The target was the bacterial enamine deaminase RidA.

Target sequence: MARSAHADGTGRGRAVEPSGLSYAQAFLVEAPRRVLFISGQVPVAGDDAPPEGFEAQCRLAWANVARRLAAADMTLTNLVKVGIFLSSRDDRAVNSAIRHEILGGHSPAITIVIVEIFDGAWLLEIDAIACA

Starting nanobody, numbered sequentially along the chain: QWQLVESGGGLVQAGGSLRLSCTASGFPSPIFQMGWYRQTAGNEREWVAFIFRSGLIIYADSVKGRFTISRDNAKNTVYLQMNSLKPEDTAVYYCAASDLSDSRGFHWGQGTPVTVSS

The two are predicted to dock like this:
Amino acid sequence: MARSAHADGTGRGRAVEPSGLSYAQAFLVEAPRRVLFISGQVPVAGDDAPPEGFEAQCRLAWANVARRLAAADMTLTNLVKVGIFLSSRDDRAVNSAIRHEILGGHSPAITIVIVEIFDGAWLLEIDAIACA
Amino acid sequence: QWQLVESGGGLVQAGGSLRLSCTASGFPSPIFQMGWYRQTAGNEREWVAFIFRSGLIIYADSVKGRFTISRDNAKNTVYLQMNSLKPEDTAVYYCAASDLSDSRGFHWGQGTPVTVSS
């Protein structure tokens, strides 16, 4: 069956004005069959205390995003919108570096803000929308 | 054409071990993530473990501490070491992979049966 759409060669979705840093100014999705809304993922596993330090927490929060995606038969490249909530401006650069490492050039639309997070021990929270 | 070649399944007694492998070839771009889902008769597939190009690893709660995923990037091969196997681990295990050129889901292997006898 031939595909006539030209977005990313798949007809699924594409980054609009990608930055080269694993985010884009927008992300266009045409005719998705499934949309997954991912609640805020926090840097804990089960009943454990969050790990010490922003880098360990950031990687765990992303692992938790990946777990939600896997449960829906999706990959990190299905992410179309990501919200990142940081508790401190001091973590901005490390956050961006880890995001780029994890997303590997996949460039969803992203919002990052500095906020008070529900639990004071959590240095970040990540919510997302994925499409397939 | 892409291909996922699976091996390593079989019959094992409870408490035993098996090692699954999956080799990817023919993908038009680098593999972004690889891992396994498993499926028992009459149920939806459930994810088991994944390793990402970044080095990120995830395990389902039911296998954490018993299963270990690893990879050989030079061969585009991932391994699932399954220790302390339980009858509940009996399933068909499907290798699943995605590459950077395909933004829509996984490519699936043909499945590897694993039977754990009590």
């Amino acid at each position: 069956m031939a595909r006539s759409a030209h977005a990313d060669g798949t007809g699924r979705g594409r980054a609009v004005e990608p930055s080269g840093l694993s985010y884009a100014q927008a992300f266009l999705v045409e005719a998705p069959r499934r949309v997954l809304f991912i609640s805020g993922q926090v840097p804990v596993a089960g009943d454990d205390a969050p790990p010490e330090g922003f880098e360990a927490q950031c990687r765990l929060a992303w692992a938790n995003v990946a777990r939600r995606l896997a449960a829906a038969d999706m990959t990190l490249t299905n992410l179309v919108k990501v919200g990142i909530f940081l508790s401190s401006r001091d973590d901005r650069a490390v956050n961006s570096a880890i995001r780029h490492e994890i997303l590997g050039g996949h460039s969803p639309a992203i919002t990052i803000v500095i906020v008070e997070i529900f639990d004071g021990a959590w240095l970040l929270e990540i919510d997302a929308i994925a499409c397939a | 054409q892409w291909q996922l070649v699976e091996s390593g399944g079989g019959l094992v007694q409870a408490g035993g071990s098996l090692r699954l492998s999956c080799t990817a070839s023919g993908f038009p771009s680098p593999i972004f993530q690889m891992g396994w889902y498993r499926q028992t008769a009459g149920n939806e597939r459930e994810w088991v473990a994944f390793i990402f190009r970044s080095g990120l690893i995830i395990y389902a709660d039911s296998v954490k501490g018993r299963f270990t995923i690893s990879r050989d990037n030079a061969k585009n091969t991932v391994y699932l070491q399954m220790n302390s196997l339980k009858p509940e681990d009996t399933a068909v295990y499907y290798c699943a992979a995605s590459d950077l050129s395909d933004s829509r889901g996984f490519h699936w292997g043909q499945g590897t049966p694993v039977t754990v006898s009590s």

Every structure and binding outcome described here was predicted by computation, and nothing was measured.

The Leu56Met substitution, in CDR2 of the nanobody, raised computed binding over the starting design. Leu56 had rested against target Ala63, and the methionine kept that contact while also reaching target Trp62 and Ile102. Its longer, unbranched side chain probably fitted further into this hydrophobic patch between helices. The mutant became the baseline.

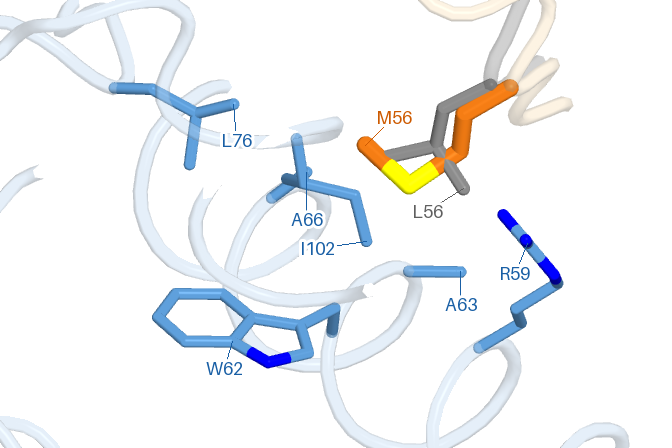
Leu56Met is shown with the old side chain in gray, the new one in orange and target residues, including Trp62, Ala63 and Ile102, in blue. Only one of the repeated predictions is pictured each time, with dashes for its possible hydrogen bonds; the description keeps to bonds found in a majority of the models.

Adding Phe32Leu in CDR1 sent computed binding up again. The phenylalanine had lain against target Leu76, Thr77, Ile102 and Leu103, whereas the leucine only grazed Thr77, Leu103 and Gly104. Elsewhere, binder Ser54 gained contact with target Ile102, binder Ser98 formed a hydrogen bond to target Thr75, and binder Leu100 settled against target His106. Removing the bulky ring may therefore have let the neighbouring loops seat more closely. Leu56Met/Phe32Leu was carried forward as the baseline.

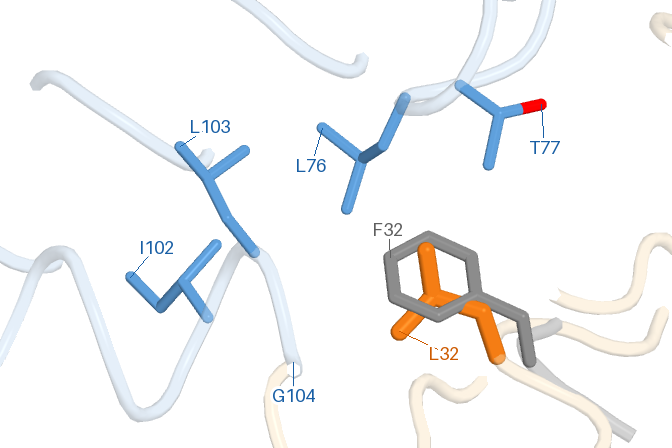
Phe32Leu is shown beside target Leu76, Thr77, Ile102, Leu103 and Gly104.

Ser103Thr, in CDR3, left computed binding about the same. The serine had no stable contact with the target, and the threonine merely brushed target Gly13, Thr77 and Asn78. The extra methyl group apparently buried too little surface to matter, and the substitution was not kept.

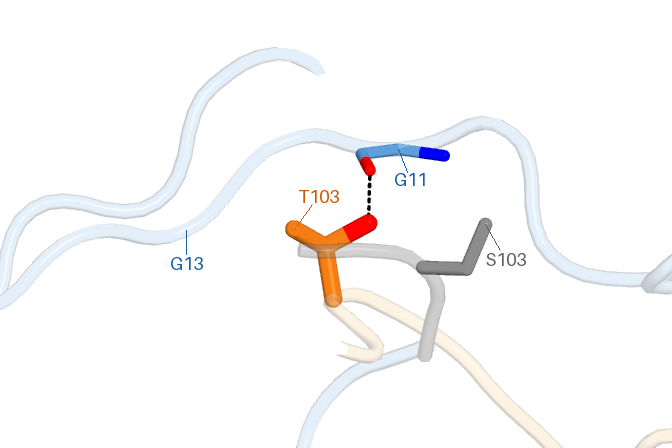
Ser103Thr is drawn with target Gly11 and Gly13.

With Asp102Asn, at the adjacent position, computed binding was essentially unchanged. Neither side chain engaged the target consistently, which suggested that the negative charge here mattered little to the interface. The baseline retained Asp102.

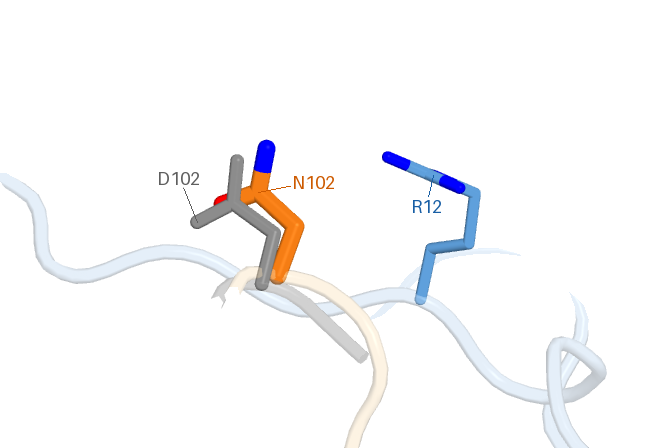
Asp102Asn appears alongside target Arg12.

The CDR2 substitution Ser54Leu lowered computed binding. Serine had fitted against target Glu101 and Ile102, but leucine contacted only Glu101. The larger, nonpolar side chain was probably a poor match for a close approach to an acidic residue, and the mutant was discarded.

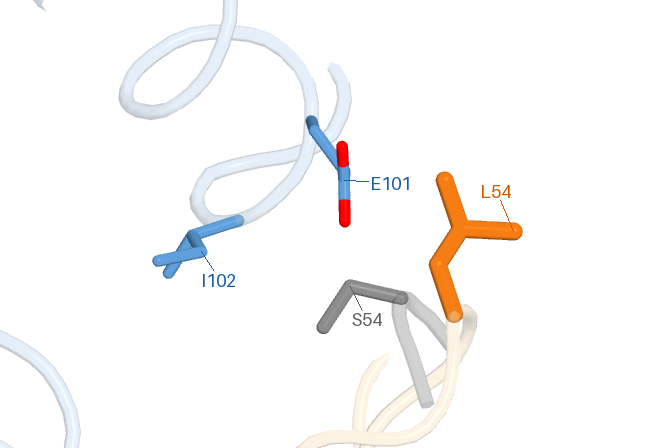
Ser54Leu is shown next to target Glu101 and Ile102.

Ser98Gly, in CDR3, made no appreciable difference to computed binding. Without the hydroxyl, the hydrogen bond to target Thr75 disappeared and only a marginal contact remained. That bond seemed to contribute little on balance, as can happen when water competes for the same polar groups. Ser98 stayed in the baseline.

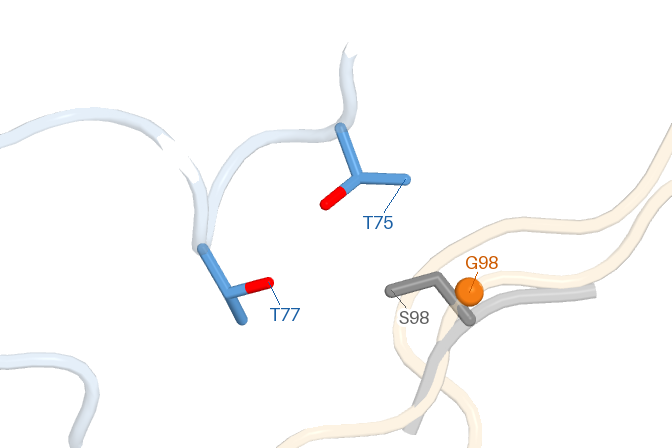
Ser98Gly is drawn with target Thr75 and Thr77.

For the Asp102Tyr mutant, computed binding stayed level with the baseline. Unlike aspartate, the tyrosine lay against target Arg12, Gly13, Phe27 and Asn78 and formed a hydrogen bond to the backbone of target Cys131. Meanwhile, the hydrogen bond from binder Ser98 to target Thr75 was lost. The contacts did not explain why the larger footprint brought no gain, and the tyrosine was not adopted.

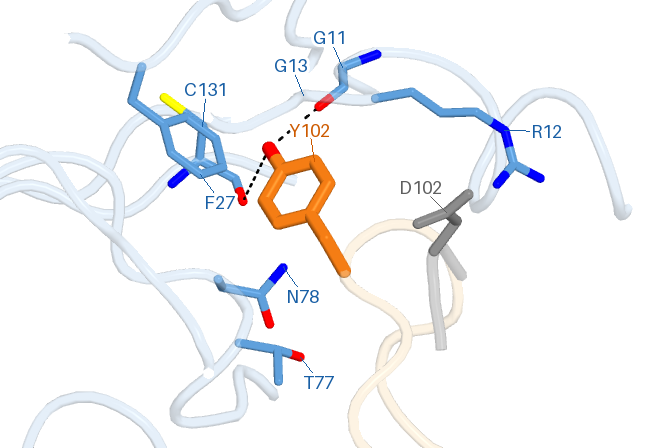
Asp102Tyr is shown near target Arg12, Gly13, Phe27, Asn78 and Cys131, with the old binder superimposed on the new pose.

Tyr59Phe, in CDR2, had little effect on computed binding. Either ring made only glancing contact with target Arg67, so the tyrosine hydroxyl appeared dispensable. The baseline was left as it was.

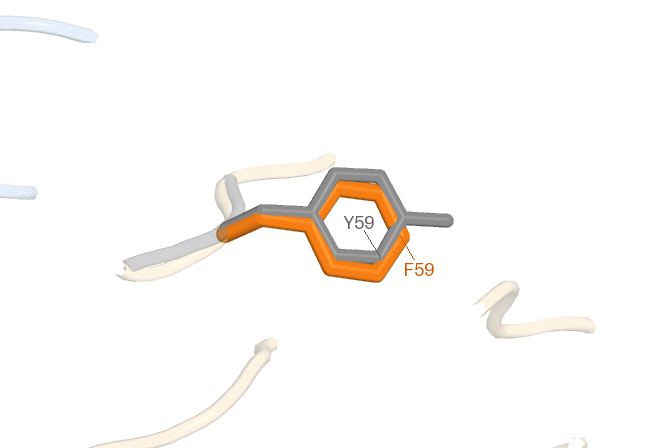
Tyr59Phe is shown with no target residue near enough to be drawn.

After the CDR3 substitution Phe106Tyr, computed binding held steady. The ring still sat against target Asp73, Met74 and Thr75, and the tyrosine added a hydrogen bond to the Met74 backbone. The cost of stripping water from the hydroxyl may have cancelled the benefit of that bond. Phe106 was retained.

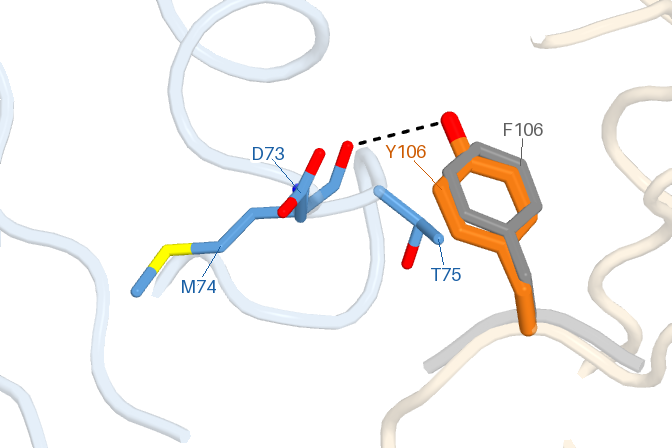
Phe106Tyr appears beside target Asp73, Met74 and Thr75.

Arg104Ser, also in CDR3, moved computed binding neither clearly up nor down. The arginine had contacted target Phe27 and Asn78 and had hydrogen-bonded to the backbone of Thr77 and Asn78. Serine gave up these interactions and only skimmed target Gly9 and Thr10. The arginine thus seemed less important than its contacts implied, although the serine offered no advantage and was not kept.

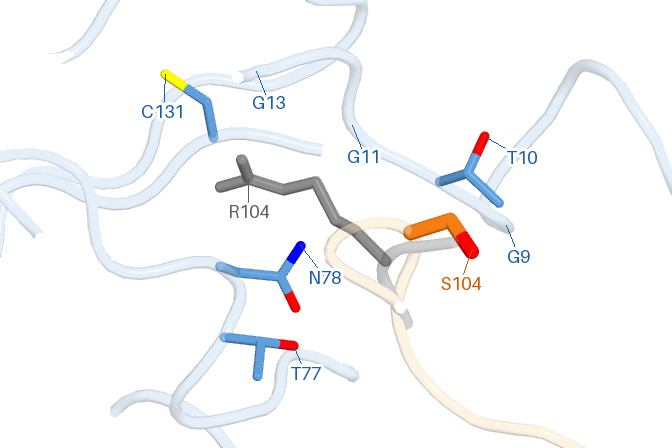
Arg104Ser is drawn with target residues including Gly9, Thr10, Thr77 and Asn78.

Arg104Val, at the same position, brought computed binding down. Valine exchanged the arginine's interactions for contact with target Thr10. Because serine had lost the same interactions without penalty, their loss alone could not account for the decline. A nonpolar side chain that branches close to the backbone may have suited the loop's shape or polar surroundings poorly. The mutant was set aside.

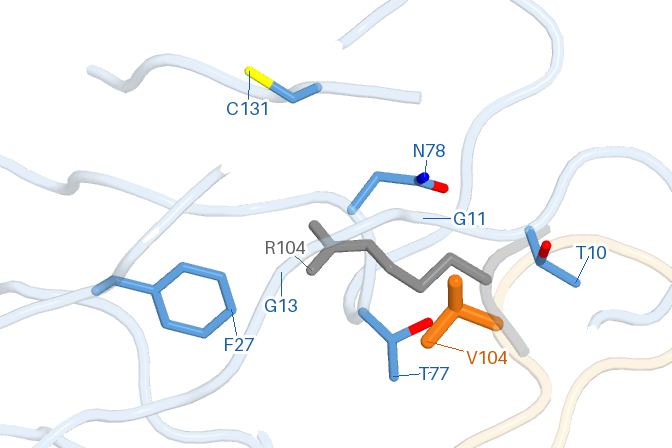
Arg104Val is shown among target residues including Thr10, Phe27, Thr77 and Asn78.

Asp102Ser gave computed binding comparable to that of the baseline and was not carried forward. The serine made slight contact with target Thr77, where aspartate had lacked any regular partner. Together with the asparagine and tyrosine mutants, this marked binder position 102 as tolerant of changes in size and of losing its charge.

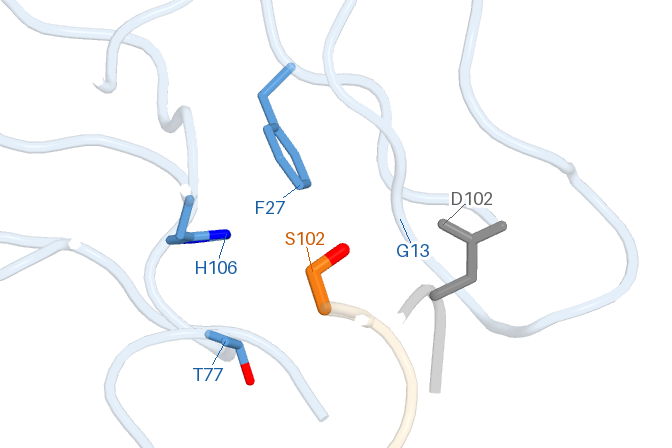
Asp102Ser is shown with target Gly13, Phe27, Thr77 and His106, with the old binder overlaid on the new pose.

When Arg104Gln was introduced, computed binding remained much as before. Glutamine preserved the hydrogen bond to the backbone of target Thr77 and rested against Thr77 and Asn78, but lost the contact with target Phe27 and the bond to Asn78. Polar residues of quite different lengths were therefore tolerated at this position, in contrast to valine. The baseline kept its arginine.

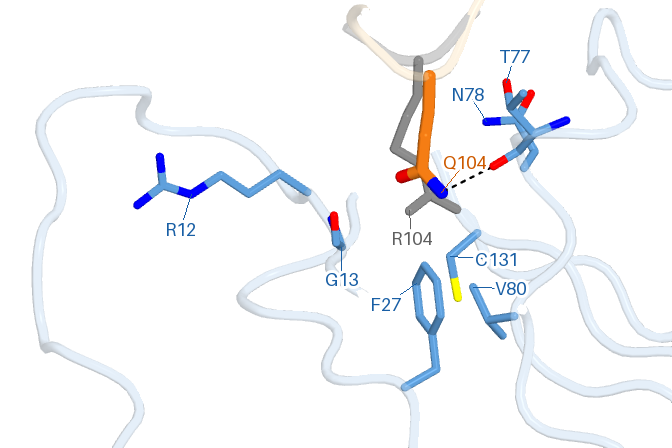
Arg104Gln appears with target residues including Phe27, Thr77 and Asn78.

With Gly105Tyr in CDR3, computed binding went down. Glycine had lightly touched target Thr75, Thr77 and Asn78, whereas tyrosine leaned on Ala7 near the target's N terminus. Binder Arg104 gained a backbone hydrogen bond to target Asn78, and binder Ser98 lost its bond to target Thr75. That loss had been harmless in other mutants, so a likelier cause was that the loop needed the small size or backbone freedom of glycine. The substitution was rejected.

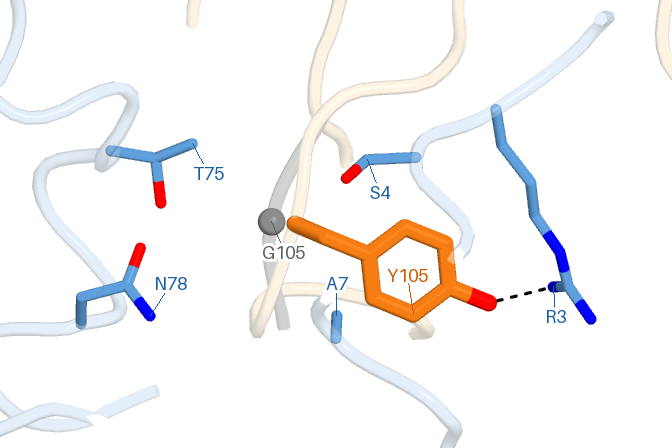
Gly105Tyr is drawn with target Arg3, Ser4, Ala7, Thr75 and Asn78.

Ser54Asp, in CDR2, caused a large drop in computed binding. The aspartate formed a salt bridge with target Arg59, but also placed its negative charge close to that of target Glu101. Both it and binder Met56 lost contact with target Ile102. Repulsion and poorer packing probably outweighed the salt bridge. Leucine at this position had also forfeited the Ile102 contact, consistent with a site suited to a small, uncharged residue, and Ser54 was retained.

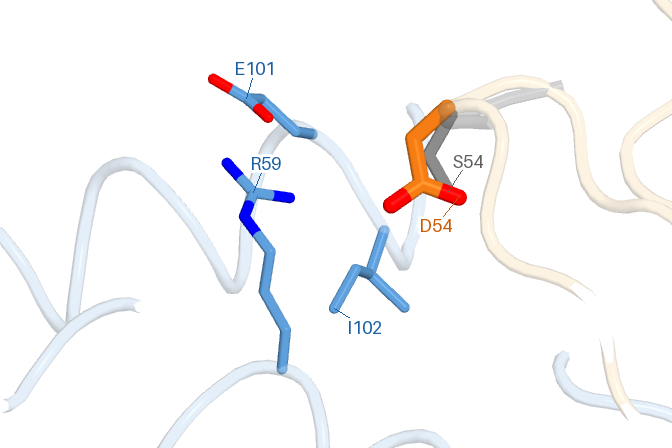
Ser54Asp is shown beside target Arg59, Glu101 and Ile102.

In the Ile58Glu mutant, also altered in CDR2, computed binding fell far below the baseline. Isoleucine had covered Ala63, Ala66 and Arg67 on a target helix. Glutamate still contacted Ala63 and Arg67 and formed a salt bridge with the latter, but no longer reached Ala66. The ion pair probably could not repay the cost of replacing hydrophobic packing with a carboxylate over an alanine-rich surface. The substitution was not kept.

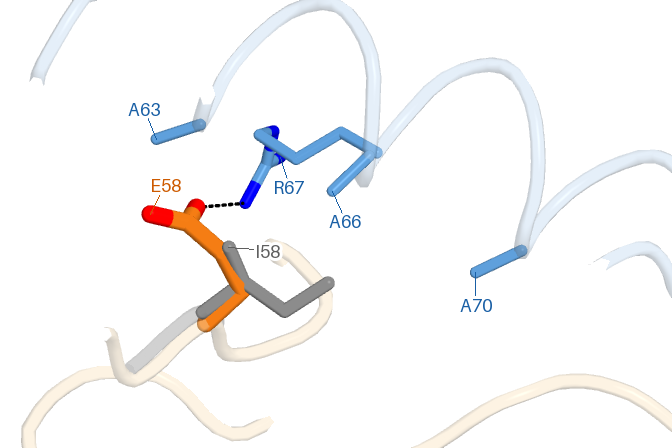
Ile58Glu is drawn with target Ala63, Ala66, Arg67 and Ala70.

The best design overall was Phe32Leu/Leu56Met. Its computed binding was far above that of the starting nanobody, and its interface was predicted with confidence.

Final sequence: QWQLVESGGGLVQAGGSLRLSCTASGFPSPILQMGWYRQTAGNEREWVAFIFRSGMIIYADSVKGRFTISRDNAKNTVYLQMNSLKPEDTAVYYCAASDLSDSRGFHWGQGTPVTVSS

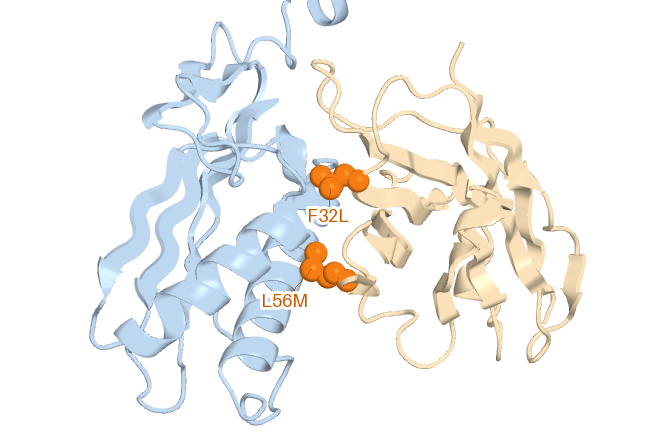
The final complex is shown with the target in pale blue, the nanobody in pale orange and the side chains introduced by Phe32Leu/Leu56Met as orange spheres.

Taken together, the predictions favored a binder that covered the target's helical surface with uncharged, well-fitting CDR2 side chains. They preferred a flexible methionine at binder position 56 to reach target Trp62 and Ile102, a hydrophobic isoleucine at 58 over target Ala63 and Ala66, and a small serine at 54 beside target Glu101. In the other loops they favored leucine over phenylalanine at 32, glycine at 105 and a polar residue at 104. Either phenylalanine or tyrosine served at 106 against target Asp73, Met74 and Thr75. Binder Gln33, Tyr37, Trp47, Phe52 and Leu100 also formed part of the modelled interface, although their side-chain requirements were not tested.

The predictions weighed most heavily against acidic residues at binder positions 54 and 58, even where a salt bridge formed, and also against leucine at 54, valine at 104 and tyrosine at 105. The substitutions tried at 59, 98, 102, 103 and 106 were neutral, so extra contacts or hydrogen bonds were not in themselves enough to raise computed binding.